Interviewer: The target is the enamine deaminase RidA from Brevundimonas sp. Root1423: MRESGDALIESLGLTPGLEVRHDLYSHYAYSAAIRSGDLLFVSGQVGSRVDGSPEPDFEAQVHLAFANLKATLEAGGCGLEDVVDVTTFNTDPENQFATVMAVKAEAFPNAPYPSWTALGVNWLAGFDFEIKVIARVPSGSDPYHSRSQSRRGKL

The starting minibinder is: SAAANLPDAELERRIAEAKQLAADRGYVADVEVSRTSGNLYIIVSSRDRNRLGKPRAQALVRIDPDGKPNADIDARDPALTEVALRAMKIFTD

Folding the sequences together gives this model.
């Protein structure tokens, strides 16, 4: 039984931590995430069940989208704390925004907060919510290095 | 007993207990409490993935503020089902 996401990524000829094995990504010619320099660009995540169908309860769908986001970030060597930019998409923003804001605040509780653009859209392939992020890959995700205690911006 | 009424330290202890329960059995648990609705969400996932890159098996448990659970569980993994139900009991007992 194949157990490791790193082993799958290597079998696909990709940089470890950037891609897991997915027929969907190959079928539609895109990646779950792509690392460029110290940035990780994460494809939009939705509140999909394991069979790909949308979770029908909106608040639960948002939580599931964030769980899927966390899993994808972890495969790329990041956590939610490494996210620097957030774009959210909603099909019914006036009725959905309060829930999204609350879940996002739980996900990003500490200043400085990631930048954020929130959009209303008329179609998300049957989903009601999508989240796309860019994260900065920390030195600590490299097995041979750890992140500095002091920030360089304190000069 | 609603999770939203627990002291923060007790809530964190129960979340850690649920995460350890899942980890001991080879699964991952994510637990979140909505401050808006007061719902508690437990998502238990297999560590291996299907062809879509999603966990092979998953359960979502929602416990509303009055303690009523609702669950969406992949019945094809009985071990994951048991983890999800035990994790649910951590917050309903």
């Amino acid at each position: 039984m194949r157990e490791s996401g790193d082993a799958l990524i290597e079998s696909l000829g990709l940089t470890p931590g950037l891609e897991v094995r997915h027929d969907l990504y190959s079928h539609y010619a895109y990646s779950a995430a792509i690392r460029s320099g110290d940035l990780l660009f994460v494809s939009g995540q939705v509140g999909s069940r394991v069979d790909g169908s949308p979770e029908p309860d909106f608040e639960a769908q948002v939580h599931l989208a964030f769980a899927n986001l966390k899993a994808t970030l972890e495969a790329g060597g990041c956590g939610l704390e490494d996210v620097v930019d957030v774009t959210t998409f909603n099909t019914d923003p006036e009725n959905q925004f309060a829930t999204v804001m609350a879940v996002k605040a739980e996900a990003f509780p500490n200043a400085p907060y990631p930048s954020w653009t929130a959009l209303g859209v008329n179609w998300l392939a049957g989903f009601d919510f999508e989240i796309k992020v860019i994260a900065r890959v920390p030195s600590g995700s490299d097995p041979y290095h750890s992140r500095s205690q002091s920030r360089r911006g304190k000069l | 007993s609603a999770a939203a009424n627990l002291p923060d330290a007790e809530l964190e202890r129960r979340i850690a207990e649920a995460k350890q329960l899942a980890a001991d059995r080879g699964y991952v648990a994510d637990v979140e409490v909505s401050r808006t609705s007061g719902n508690l969400y437990i998502i238990v996932s297999s560590r291996d993935r299907n062809r879509l890159g999603k966990p092979r098996a998953q359960a979502l448990v929602r416990i509303d503020p009055d303690g009523k659970p609702n669950a969406d569980i992949d019945a094809r993994d009985p071990a994951l089902t048991e983890v999800a139900l035990r994790a649910m009991k951590i917050f309903t007992d």

How does it sit?

Designer: All structures and binding outcomes here are computed, not measured. The binder lays its strands against a target helix. Its Tyr41 and Ile43 cover the stretch from Glu59 to Ala67, while its Ser34, Ser37, Asn39 and Tyr41 hydrogen-bond to the target's Glu59. Salt bridges flank this patch, and a binder loop reaches the target's Val20, Asp23 and Val50.

Interviewer: What is the verdict on L60K, in the binder's third strand?

Designer: Strongly detrimental, by prediction. Leu60 only grazes the target's Glu55 and Ala60, but with lysine there is no reliable pose. A charge may be costly in this sheltered spot.

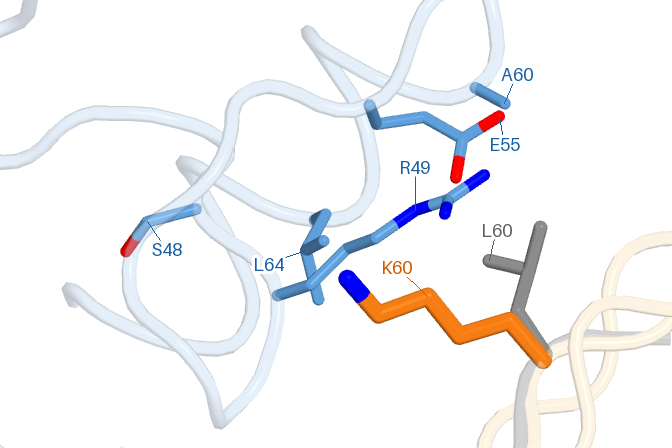
L60K laid onto the earlier pose near the target's Glu55, Ala60 and Leu64, with the old side chain gray, the new orange and target residues blue. Only one of the repeated predictions is pictured each time, with dashes for its possible hydrogen bonds; the discussion ignores those that don't recur across predictions.

Interviewer: Were the binder to carry R51I, in that loop, how would it fare?

Designer: Likely worse than the parent sequence. Arg51 rests against the target's Asp23, and the isoleucine design finds no convincing placement. A greasy side chain may suit that polar spot poorly.

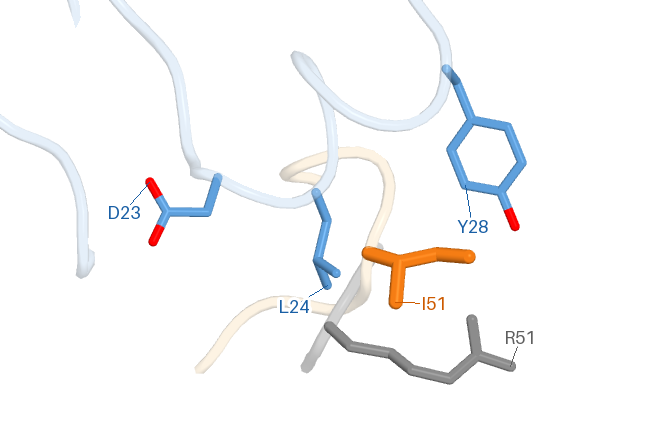
R51I with the target's Asp23, Leu24 and Tyr28.

Interviewer: Suppose G53L, in the same loop, were present. Would this be a poorer binder?

Designer: No, it is predicted to be about as good. Glycine brushes the target's Val20 and Arg21, and leucine adds just a light touch on Asp23. The pose shifts, trading contacts elsewhere, and the parent sequence stays.

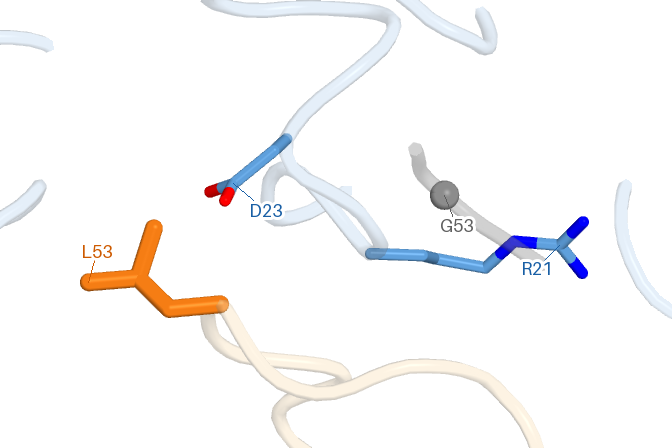
G53L with the target's Arg21 and Asp23, the old binder laid onto the new pose.

Interviewer: What happens to binding with E32D, in the first strand?

Designer: It probably improves. Glu32 lies against the target's His63, and aspartate keeps that contact while adding a hydrogen bond to it. The shorter side chain seems to place its carboxylate better, although the target's like-charged Glu106 remains close. This becomes the parent sequence.

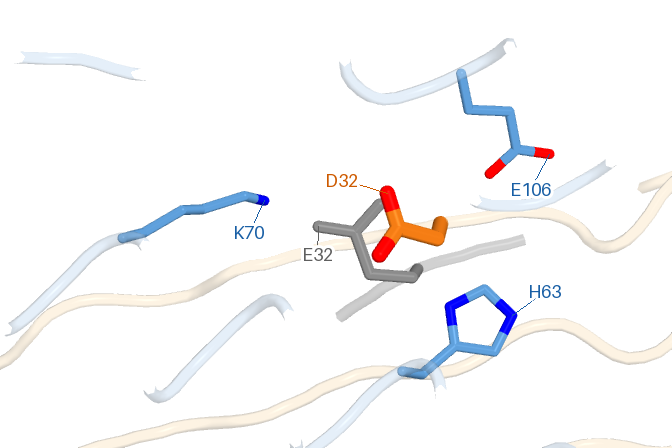
E32D with the target's His63, Lys70 and Glu106.

Interviewer: What does V33S, next along the strand, do to affinity?

Designer: Nothing meaningful in the prediction. Valine and serine both just skim the target's Glu106, so little seems to depend on either. Valine stays.

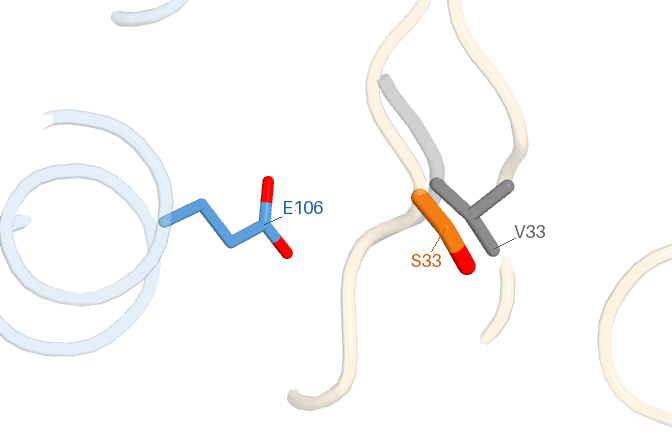
V33S with the target's Glu106.

Interviewer: Is the design with the loop edits S37P+N50D a weaker or stronger partner?

Designer: Much weaker, the model suggests. Ser37 hydrogen-bonds to the target's Glu59 and Asn50 to the backbone of its Val50, whereas the edited design has no dependable pose. Neither proline nor aspartate can donate such a bond, so either edit could be responsible.

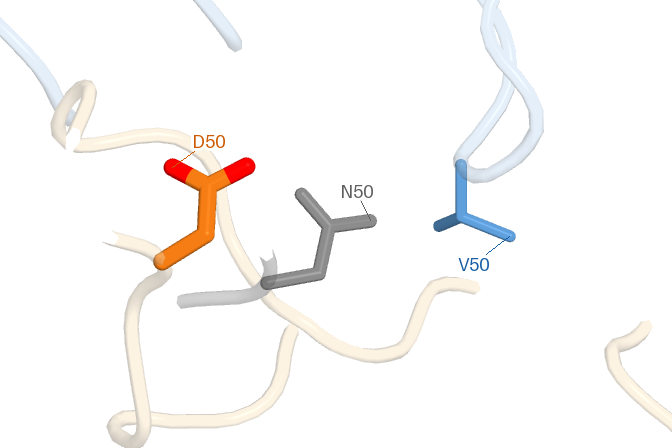
N50D laid onto the earlier pose, with the target's Val50.

Interviewer: And the verdict on R51V+G53I, both in the loop?

Designer: Predicted to be detrimental. Arg51 gives up its packing and backbone hydrogen bond with the target's Asp23. In a shifted pose, valine meets the target's Ala75, and isoleucine reaches its Ile9, where glycine had no steady partner. The result echoes R51I, though the two edits cannot be separated.

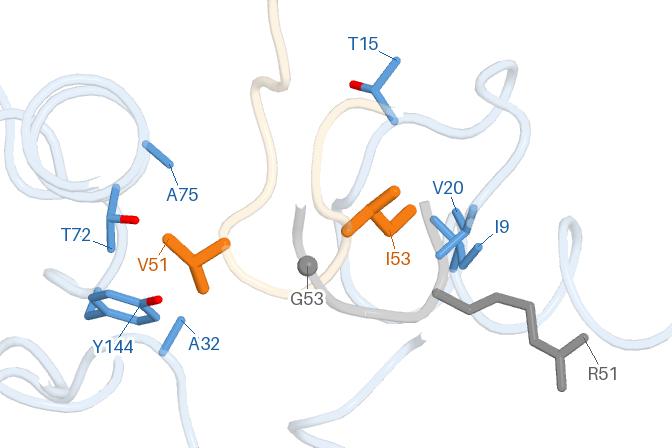
R51V+G53I with target residues including Ile9, Val20 and Ala75, the old binder laid onto the new pose.

Interviewer: How would the binder fare with N39Q, in the second strand?

Designer: Likely worse than the parent sequence. Asn39 hydrogen-bonds to the target's Glu59, while glutamine makes no lasting contact. The binder's Tyr41 also lets go of Glu59, though its Arg62 gains a salt bridge to the target's Glu55. The amide is unchanged, so the extra length is the likely problem.

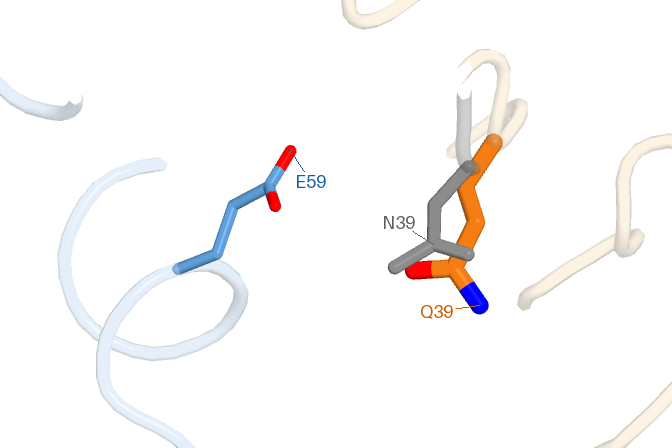
N39Q with the target's Glu59.

Interviewer: Suppose Y41F+K54T+D72R were present, in the second strand, the loop and the fourth strand. A poorer binder?

Designer: No, a better one by prediction, and all three edits carry forward. Phe41 loses tyrosine's hydrogen bond to the target's Glu59 but still covers Glu59, Ala60 and His63. Thr54 trades lysine's bond to the target's Ser48 for packing on Arg49 and Val50 and a bond to the Val50 backbone. Asp72 pairs with the target's Arg49 near the like-charged Glu55; arginine reverses this, bridging to Glu55 and lying against Arg49 despite their shared charge. No edit can take the credit alone.

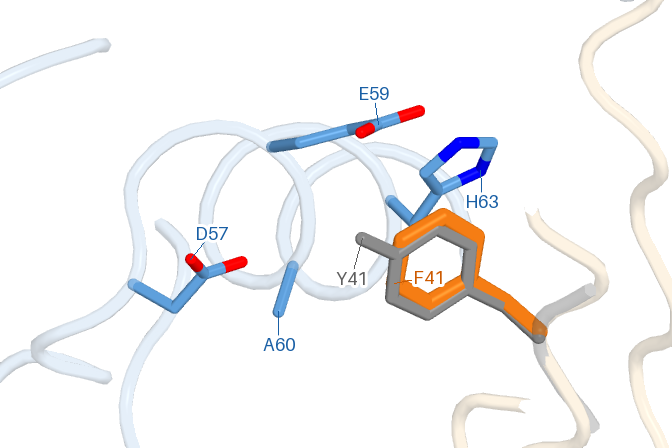
Y41F with the target's Asp57, Glu59, Ala60 and His63.

Interviewer: What happens to binding with P55E, in the loop?

Designer: It probably deteriorates. Proline lightly touches the target's Val50, while glutamate only brushes Val20, His22 and Asp23. The pose moves, making new contacts but breaking the salt bridge from the binder's Asp32 to the target's Lys70. Proline's rigidity may help shape the loop, and it stays.

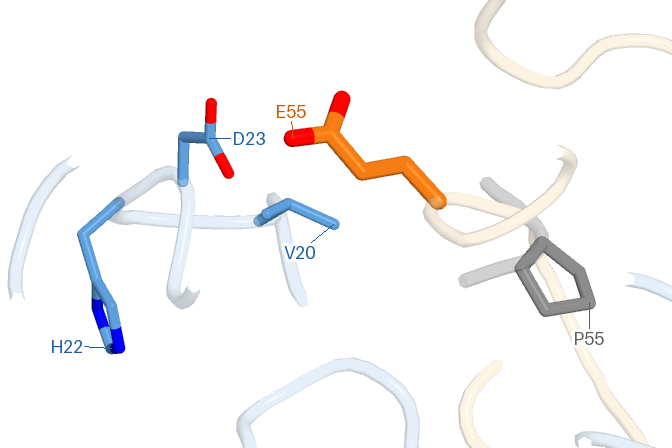
P55E with the target's Val20, His22 and Asp23, the old binder laid onto the new pose.

Interviewer: What does R51D+L52A, also in that loop, do to affinity?

Designer: It raises the predicted affinity. Arg51 concentrates on the target's Asp23, including a salt bridge. In a shifted pose, Asp51 makes backbone hydrogen bonds with the target's His22, Leu24 and Tyr25, and also bonds to Ser26. Leu52 rests on the target's Asp51, while alanine settles against its His22 and Leu24. Smaller side chains may let the two backbones approach, though neither edit is isolated. Both join the parent sequence.

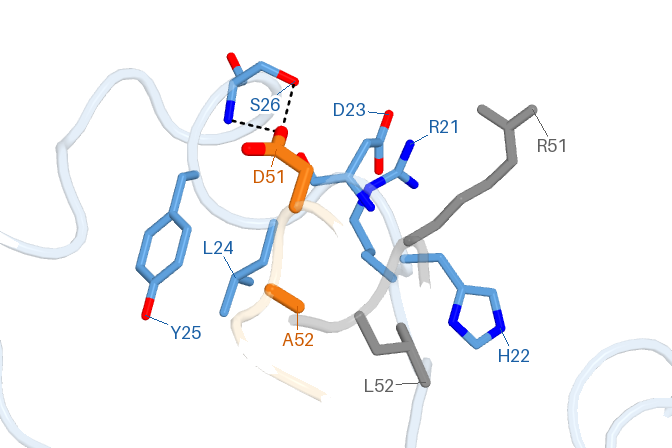
R51D+L52A with the target's Arg21 through Ser26, the old binder laid onto the new pose.

Interviewer: Is the design with R62E, in the third strand, a weaker or stronger partner?

Designer: Far weaker, it appears from the model. Arg62 forms salt bridges with the target's Asp57 and Glu59. Glutamate instead puts a negative charge beside Asp57, and the pose shifts, pulling the binder's Ile43 off the target's His63. Attraction turning into repulsion is the likely cause.

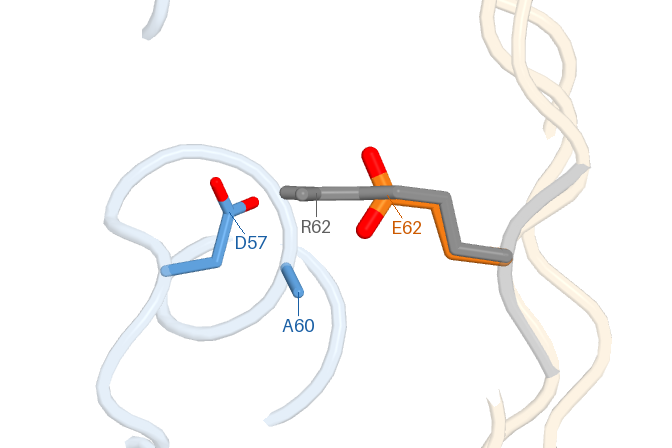
R62E with the target's Asp57 and Ala60, the old binder laid onto the new pose.

Interviewer: Your verdict on K19E, in the binder's first helix?

Designer: Beneficial, by prediction, so it is kept. Neither side chain has a steady contact with the target, so local contacts do not explain it. The pose adjusts: the binder's Asn50 and Thr54 gain hydrogen bonds to the backbone of the target's Arg21, while some other contacts lapse.

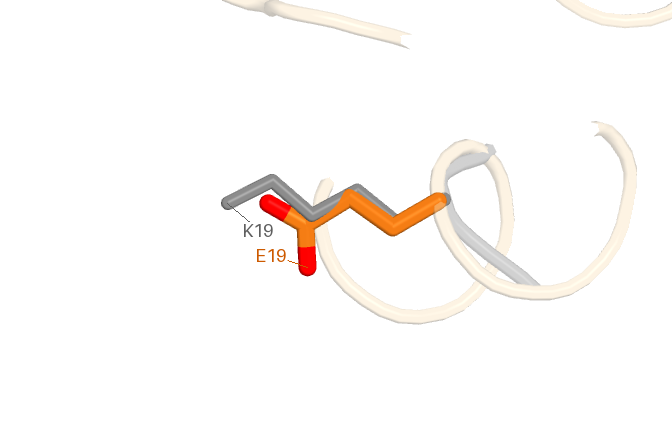
K19E, the old binder laid onto the new pose, with no target residue close enough to draw.

Interviewer: Were the binder to carry the loop edits R35K+N50E, how would it compare?

Designer: Likely worse than the parent sequence. Arg35 has no steady partner at this stage, and lysine only grazes the target's Glu106. Asn50 bonds to the target's His22 and Arg21 backbone, whereas glutamate holds nothing as the pose shifts. Losing the amide is a plausible cause, but both designs with an acid here carry a second edit.

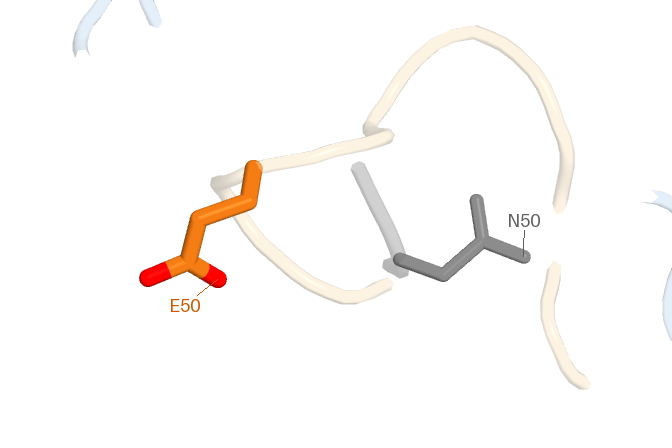
N50E, the old binder laid onto the new pose, with no target residue close enough to draw.

Interviewer: Suppose T36I+Q58K+K89R were present, in a loop, the third strand and the second helix. Would the binder be poorer?

Designer: Yes, far poorer in the prediction. Ile36 reaches the target's Ala98 and Ala102, where threonine has no steady contact. Lys58 turns glutamine's light touches into packing on the target's Val50 and hydrogen bonds to Asn68 and the Ser48 backbone. Arg89 loses lysine's faint contact with the target's Arg2. But the pose shifts, and the binder's Arg49, Asn50 and Thr54 lose their holds on the target's Asn68, His22 and Val20, respectively. Those losses may outweigh the gains, though no single edit can be blamed.

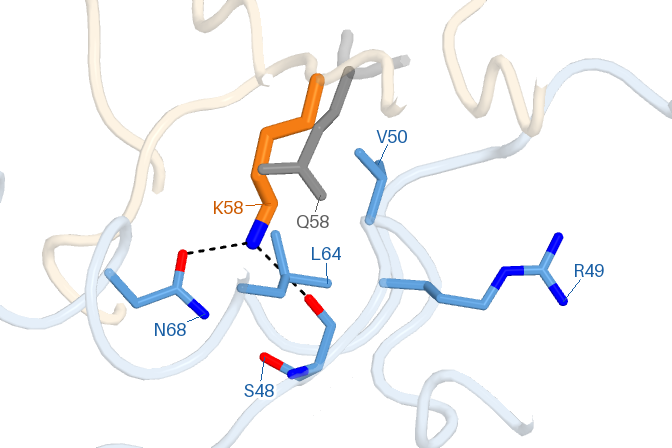
Q58K with the target's Ser48, Arg49, Val50, Leu64 and Asn68.

Interviewer: Which design comes out best overall?

Designer: The one carrying K19E+E32D+Y41F+R51D+L52A+K54T+D72R, predicted to bind far better than the start, with a confidently modelled interface: SAAANLPDAELERRIAEAEQLAADRGYVADVDVSRTSGNLFIIVSSRDRNDAGTPRAQALVRIDPDGKPNARIDARDPALTEVALRAMKIFTD

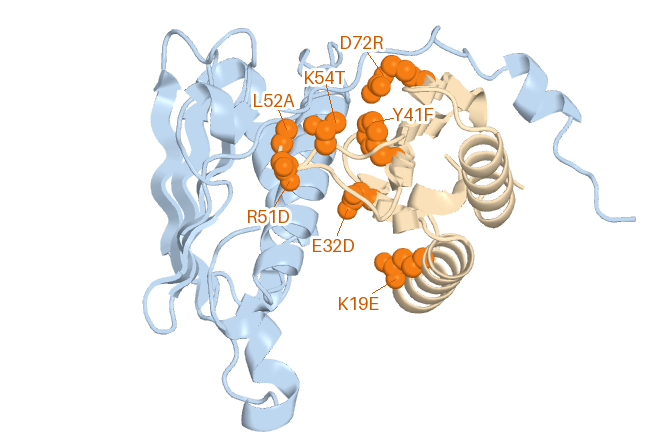
The final complex, with the target pale blue, the binder pale orange and the side chains that differ from the start as orange spheres.

Interviewer: What does this target want from a binder?

Designer: The predictions favor hydrophobic side chains at binder positions 41, 43 and 60 over the target helix around Ala60, His63 and Leu64. The binder's Leu85 and Met88 cover another greasy patch at the target's Leu8 and Leu12, though they are never varied.

Around the core, the models favor short hydrogen-bond donors at binder positions 34, 37 and 39 for the target's Glu59, and aspartate at 32 beside its His63. The binder's Arg62, Arg72 and Asp30 complement the target's Asp57, Glu55 and Lys70, respectively. In the binder loop, the favored combination is compact: Asn50, Asp51, Ala52, Thr54 and Pro55, near the target's Val20 to Leu24 and Val50.

The predictions argue against lysine at binder position 60, glutamate at 55 or 62, a longer amide at 39 and branched hydrophobic residues at 51. Less certainly, they disfavor proline at 37 and acids at 50.